Biochemist: The target is a glyoxalase family protein from Aspergillus.

Target sequence: MSLSNIAHISISAPREQFDSVVGWYKAALAPFKYRELRRIPKAVGLGSELPDLWVVQDDVPTQQRLHFALMAPDHATVDAFYQAAIAAGGIDSGPPEIHPQYDENSYSAFVLDPLGNYIEAVRHLSHY

Starting binder: DDDDDAEFEKILENPGPVFLKPPDGKGTVVFANPNGVAAINEAPDADPERFRRFVRRLVAFLERNLDRFGKYAPFVRSFIAFLKRYLAQ

In silico complex, binder last:
């Protein structure tokens, strides 16, 4: 199966940071049951069922600015994401809380990955 | 840019993941599905104001077409909230 058959989001990491970035995502997204599902030369595919998030080694990486959000099944998953992402070395950009200025029914947390990408876990509350 | 509406119509036409690109091709907005992931991948060489304008036009399109999404409208509202969080940065 080729990568073109799976919808996915790519994160470009320089050679020196590739392994540490893969490690960060595996730790930070473990509460979402994300794990390494595929490995090819210079790329690792992460996901719970299908590899929908790829870390790609790029020898001359372009500066990437990604805001990536994952829907959490409950508040505890948002909390666990935040704790794991910070413990793995991510930068706190918003602790778990409700953000009524956007959606009074969202509980979310925000962490920067080692490359400066903005990673969000969000729980949509059940009042729709 | 009114041509953006043709790109945004993909959301109404496709039940699966949608990848939305501005006319200059610099950046991507992804709506993978209501229960999955969403992403904004801003190209490093994009004009930040032009890309943010593309995102604002997407929000406006979604808001004025919300009634066309039927039972999926709550998920579209969540996507709108995600886009507005980006714009607030």
């Amino acid at each position: 199966m080729s990568l073109s058959n799976i919808a996915h989001i790519s994160i470009s990491a320089p050679r020196e940071q590739f392994d540490s970035v893969v490690g960060w995502y595996k730790a930070a997204l473990a509460p979402f049951k994300y794990r390494e599902l595929r490995r090819i030369p210079k790329a690792v595919g992460l996901g719970s069922e299908l590899p929908d998030l790829w870390v790609v080694q790029d020898d001359v990486p372009t500066q990437q600015r990604l805001h990536f959000a994952l829907m959490a099944p409950d508040h505890a998953t948002v909390d666990a994401f935040y704790q794991a992402a910070i413990a793995a070395g991510g930068i706190d950009s918003g602790p778990p809380e409700i953000h009524p200025q956007y959606d009074e029914n969202s509980y979310s947390a925000f962490v920067l990955d080692p490359l400066g990408n903005y990673i969000e876990a969000v729980r949509h509350l059940s009042h729709y | 840019d009114d041509d953006d509406d043709a790109e945004f119509e993909k959301i109404l036409e496709n039940p699966g993941p949608v990848f939305l690109k501005p006319p200059d091709g610099k950046g991507t907005v992804v709506f993978a599905n209501p229960n999955g992931v969403a992403a904004i991948n801003e190209a490093p060489d994009a004009d930040p104001e032009r890309f943010r304008r593309f995102v604002r036009r997407l929000v406006a399109f979604l808001e004025r077409n919300l009634d066309r999404f039927g039972k999926y409208a709550p998920f579209v509202r969540s996507f709108i909230a995600f886009l507005k969080r980006y714009l607030a940065q």

Structural biologist: All structures and changes in binding here are predictions, not measurements.

Biochemist: What does Asn35Arg do to the binder?

Structural biologist: It is predicted to weaken binding greatly. Asn35 sits in a loop and only grazes the target's Met71. With arginine, the model cannot place the binder reliably, so no contacts explain the loss. The starting design remains the incumbent.

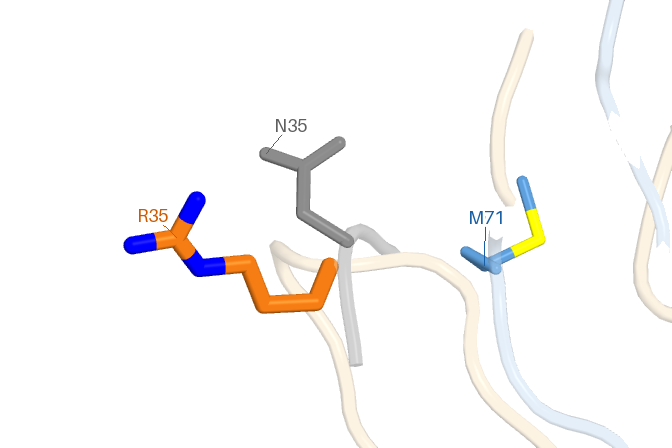
Asn35Arg laid onto the earlier pose near target Met71, with the old side chain gray, the new one orange and target residues blue. Only one of the repeated predictions is pictured each time, with dashes for its possible hydrogen bonds; the text follows the consensus of the predictions, so the two can differ.

Biochemist: And Ala38Met?

Structural biologist: That mutant is more likely to bind, by the model, and becomes the incumbent. Position 38, on the binder's third strand, keeps its backbone hydrogen bond to target Ala69. Methionine adds packing against Ala69 and Met71, probably covering nonpolar surface that alanine cannot reach.

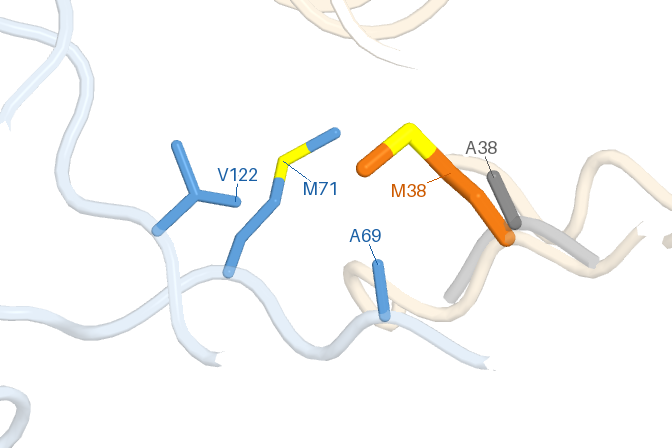
Ala38Met with target Ala69, Met71 and Val122.

Biochemist: What about Asn35Arg now that Met38 is in place?

Structural biologist: Predicted binding is essentially unchanged. Asn35 has no steady partner here, while arginine forms salt bridges with the target's Glu49 and Asp52. These may only repay the cost of taking charged groups out of water. Asn35 stays.

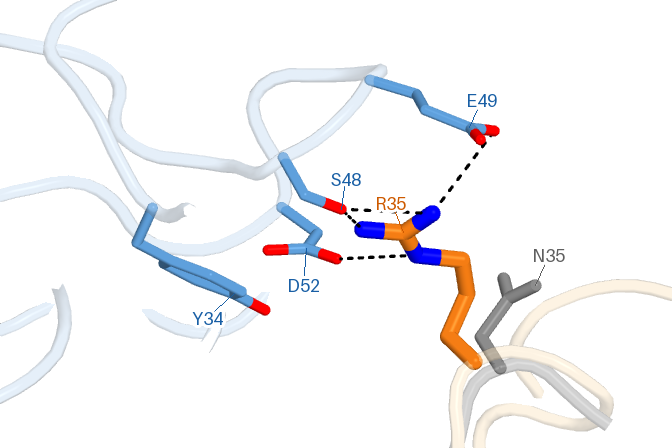
Asn35Arg with target Tyr34, Ser48, Glu49 and Asp52.

Biochemist: How does Met38Val fare?

Structural biologist: It is expected to hurt badly. Valine keeps the backbone bond and packing with target Ala69 but loses Met71, which suggests that being hydrophobic is not enough without reach. Methionine is retained.

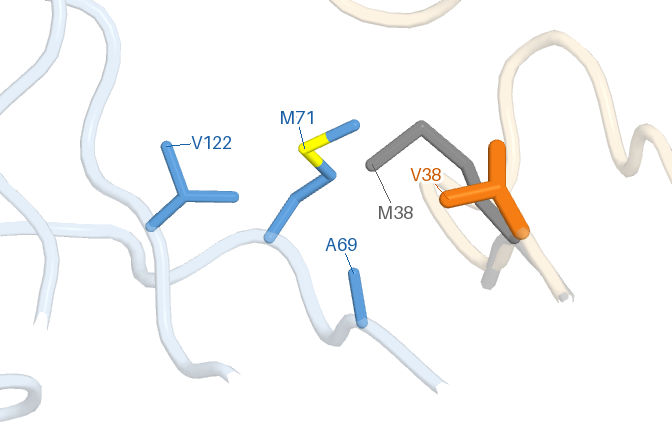
Met38Val with target Ala69, Met71 and Val122.

Biochemist: And Met38Ile/Ala81Met?

Structural biologist: By the model, this mutant is far less likely to bind, and it is dropped. In the incumbent, Met38 touches target Ala69 and Met71, and Ala81, on the third helix, touches target Asp103. The mutant has no trustworthy bound structure. A branched residue at 38 or extra bulk at 81 could be responsible.

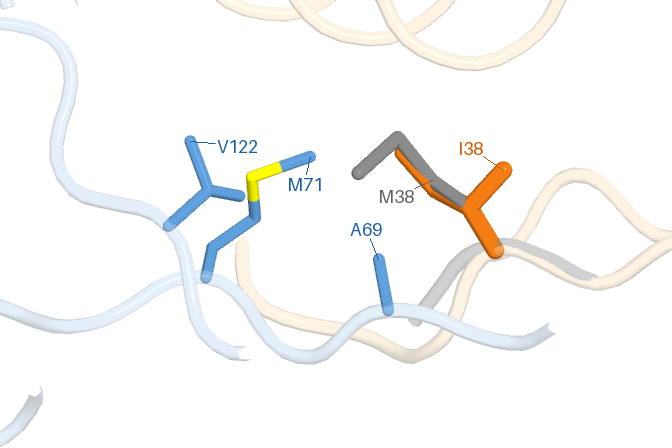
Met38Ile with target Ala69, Met71 and Val122.

Biochemist: What happens with Ala39Leu/Ala46Leu?

Structural biologist: The pair is predicted to weaken binding sharply, so both alanines stay. On the third strand, position 39 trades the target's Ile9 for Leu66 and Phe68, while loop position 46 makes no lasting contact either way. Target Phe68 also loses binder Val37 and gains binder Phe82. Leucine at 39 may shift the strand, though its effect is not isolated.

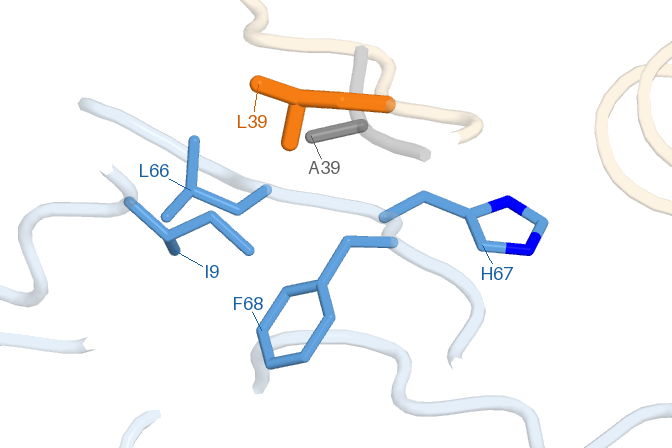
Ala39Leu with target Ile9, Leu66, His67 and Phe68.

Biochemist: What of Phe75Met/Phe82Asp, both on the third helix?

Structural biologist: Together they are expected to hurt a great deal, and neither is kept. Position 75 still touches target Met71. Position 82, however, gives up its packing against target His67 and Ala69 and puts a negative charge near target Glu120, a plausible source of repulsion. Binder Pro17 also loses target Ala7.

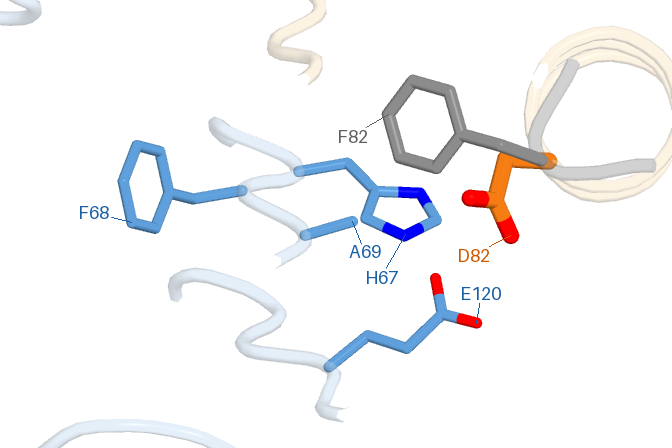
Phe82Asp with target His67, Phe68, Ala69 and Glu120.

Biochemist: And Val30Ile/Ile40Asn?

Structural biologist: The model makes binding much less likely, so the incumbent stands. Val30, on the second strand, just brushes target Ile9, and Ile40 pairs its backbone with target His67. Asparagine favors strands less than isoleucine and might unsettle that pairing, but the mutant's placement is too uncertain to tell, and either mutation could matter.

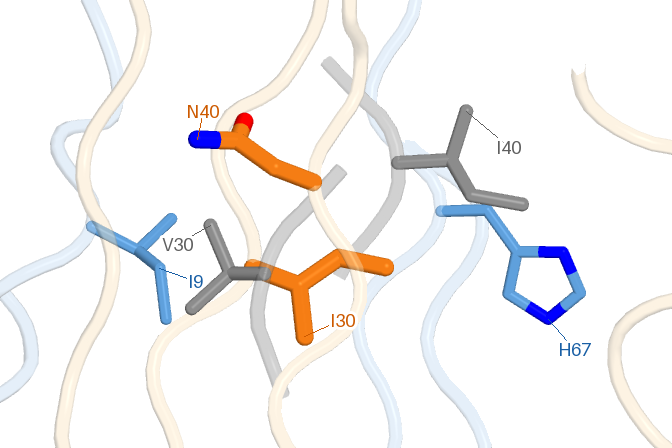
Val30Ile/Ile40Asn laid onto the earlier pose, with target Ile9 and His67.

Biochemist: How about Val37Met/Ser78Glu?

Structural biologist: This pair is predicted to strengthen binding and joins Met38 in the incumbent. On the third strand, Met37 keeps valine's contacts with target Phe68 and Leu70 and adds Ile9 and Asp52. On the third helix, Glu78 keeps target Met71, adds Val122 and hydrogen-bonds to Ser106. Binder Asn41 also gains a hydrogen bond to target Gln64. The gains apparently outweigh placing Glu78 near the target's acidic Asp103 and Glu120, but neither mutation can be credited alone.

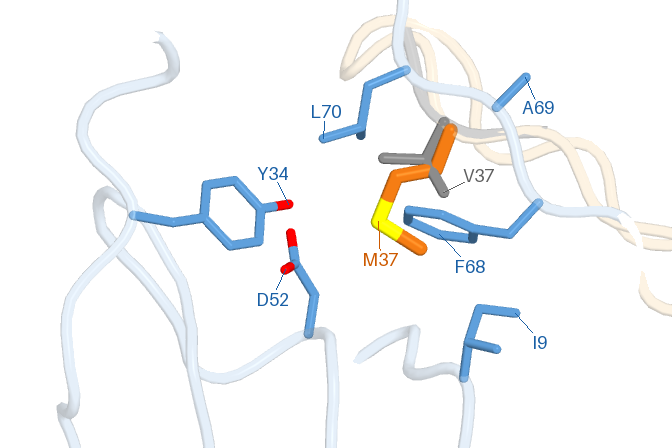
Val37Met with target Ile9, Tyr34, Asp52, Phe68, Ala69 and Leu70.

Biochemist: What does Met38His do?

Structural biologist: It is expected to hurt, so Met38 stays. Histidine keeps the backbone bond and touches target Met71, but no longer packs against Ala69. Met71 loses its contacts with binder Gly36 and Phe75, and target Ile9 loses binder Val30. New contacts from binder Pro74 and Phe82 to target Tyr128 and Phe68, respectively, seem not to compensate. Methionine's advantage may be that it lies against Ala69 and Met71 at once.

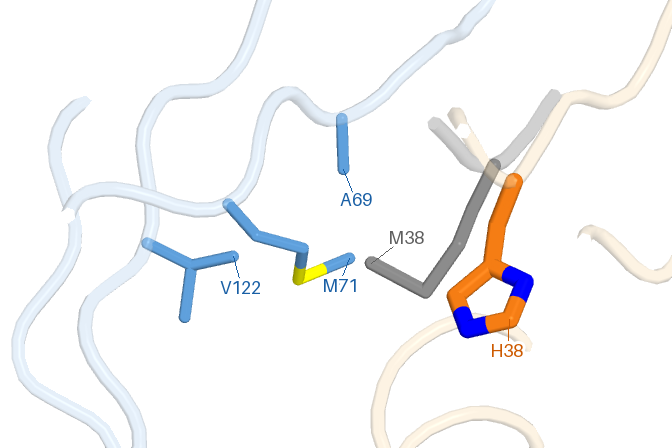
Met38His with target Ala69, Met71 and Val122.

Biochemist: And Ala39Glu/Arg85Gln?

Structural biologist: That mutant is far less likely to bind, by the model, and is set aside. Ala39 normally rests against target Ile9 and Phe68. Arg85, on the third helix, lies against target Tyr102 and Phe110 and forms a salt bridge with Glu120. No reliable complex emerges for the mutant. Burying a charge at 39 and removing one at 85 could both be costly.

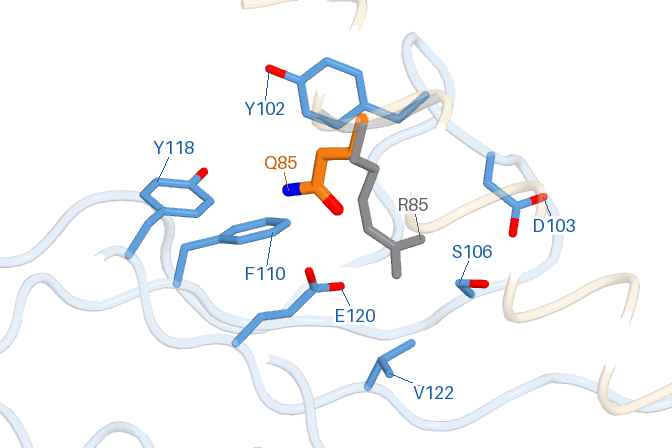
Arg85Gln laid onto the earlier pose, with target residues including Tyr102, Phe110 and Glu120.

Biochemist: What about Phe82Asp alone?

Structural biologist: It is predicted to weaken binding severely, so Phe82 is retained. The model finds no dependable docking, so the reason is inferred: aspartate cannot replace the ring's packing against target His67 and Ala69, and it would sit near the negative Glu120.

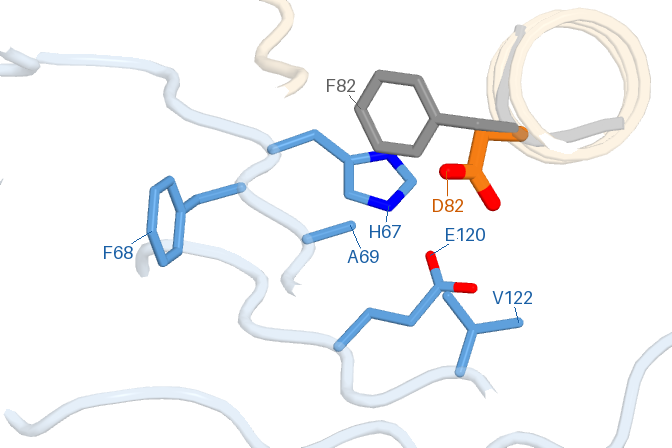
Phe82Asp laid onto the earlier pose, with target His67, Phe68, Ala69, Glu120 and Val122.

Biochemist: How does Val30Ala compare?

Structural biologist: It is expected neither to help nor to hurt. Alanine still touches target Ile9, and binder Phe19 picks up target His8. Valine's extra bulk seems dispensable, though the incumbent keeps it.

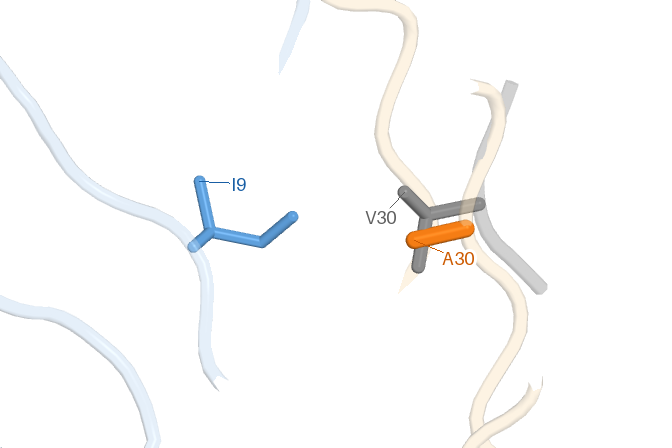
Val30Ala with target Ile9.

Biochemist: And Ala32Asp/Pro34Lys?

Structural biologist: By the model, this mutant is more likely to bind, and it becomes the incumbent. Neither position 32, on the second strand, nor 34, in the following loop, holds a steady contact with the target before or after. The contacts do not explain this gain.

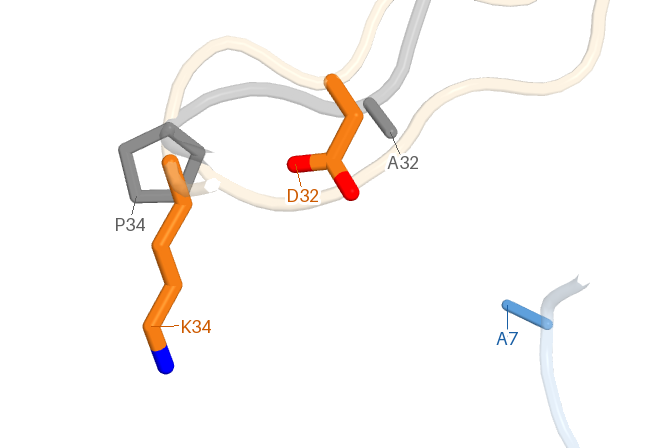
Ala32Asp/Pro34Lys with target Ala7.

Biochemist: What comes of Ala39Ile/Asn41Asp?

Structural biologist: Binding is predicted to weaken greatly, and neither mutation is kept. Ile39 still touches target Ile9 and Phe68. Further along the strand, Asp41 keeps target Leu66 but loses the hydrogen bond to Gln64. Binder Phe19 and Val30 lose target Ala7 and Ile9, respectively, while binder Glu42 gains packing against target Arg65. Crowding at 39, the lost bond, or both may be responsible.

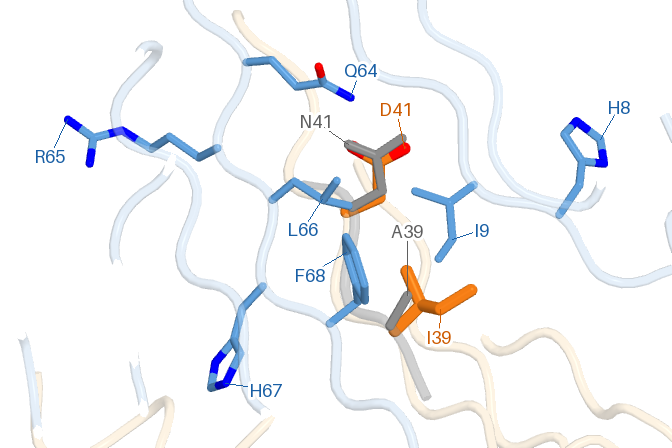
Ala39Ile/Asn41Asp with target residues including Ile9, Gln64, Leu66 and Phe68.

Biochemist: And Tyr86Phe?

Structural biologist: The model finds it about as likely to bind. Either ring on the third helix rests against target His67, and binder Phe19 gains a contact with target His8. The hydroxyl appears to add little, and Tyr86 stays.

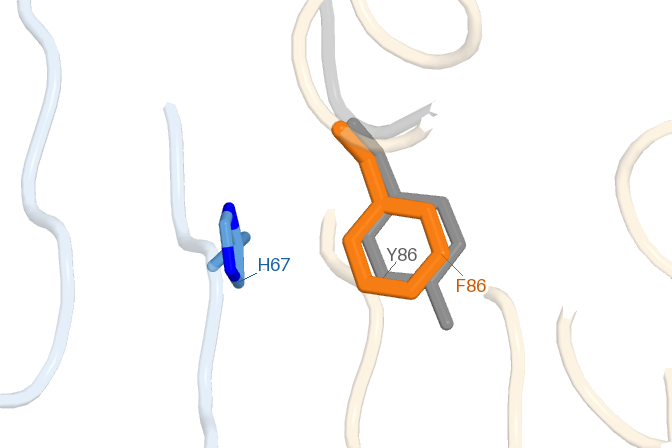
Tyr86Phe with target His67.

Biochemist: Which design is best overall?

Structural biologist: The incumbent, carrying Ala32Asp/Pro34Lys/Val37Met/Ala38Met/Ser78Glu. By the model, it is far more likely to bind than the starting design.

Its sequence: DDDDDAEFEKILENPGPVFLKPPDGKGTVVFDNKNGMMAINEAPDADPERFRRFVRRLVAFLERNLDRFGKYAPFVREFIAFLKRYLAQ

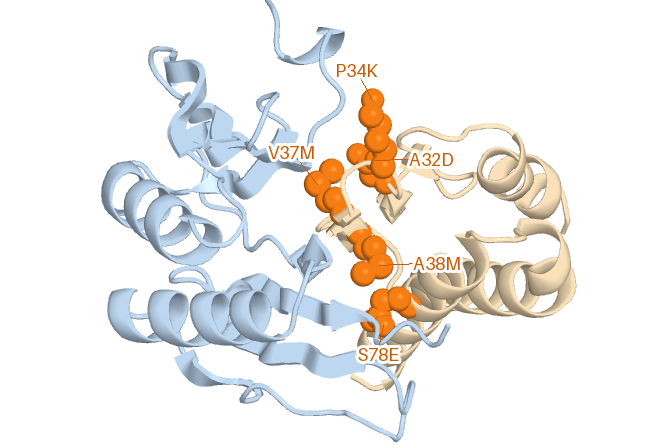
The whole final complex, with the target pale blue, the binder pale orange and side chains that differ from the start as orange spheres.

Biochemist: So what does this target want from a binder?

Structural biologist: The predictions favor a strand, binder residues 36 to 42, whose backbone pairs with target Met71, Ala69, His67 and Arg65. The clearest side-chain preference is a long, flexible, nonpolar methionine at 38, ahead of alanine, valine or histidine. Methionine at 37, reaching target Ile9, Phe68 and Leu70, is favored together with glutamate at 78, which bonds to target Ser106. They also favor keeping the binder's small Ala39, strand-forming Ile40 and hydrogen-bonding Asn41, though that evidence comes only from double mutants.

On the binder's third helix, they favor an aromatic Phe82 against target His67 and Ala69 and, less certainly, a positive Arg85 beside target Glu120. Either tyrosine or phenylalanine serves at 86. Binder Asp32 and Lys34 are expected to help as a pair, for unclear reasons. The predictions argue against aspartate at 82, short branched residues at 38 and probably bulk or charge at 39. As Arg35 shows, extra salt bridges need not improve predicted binding.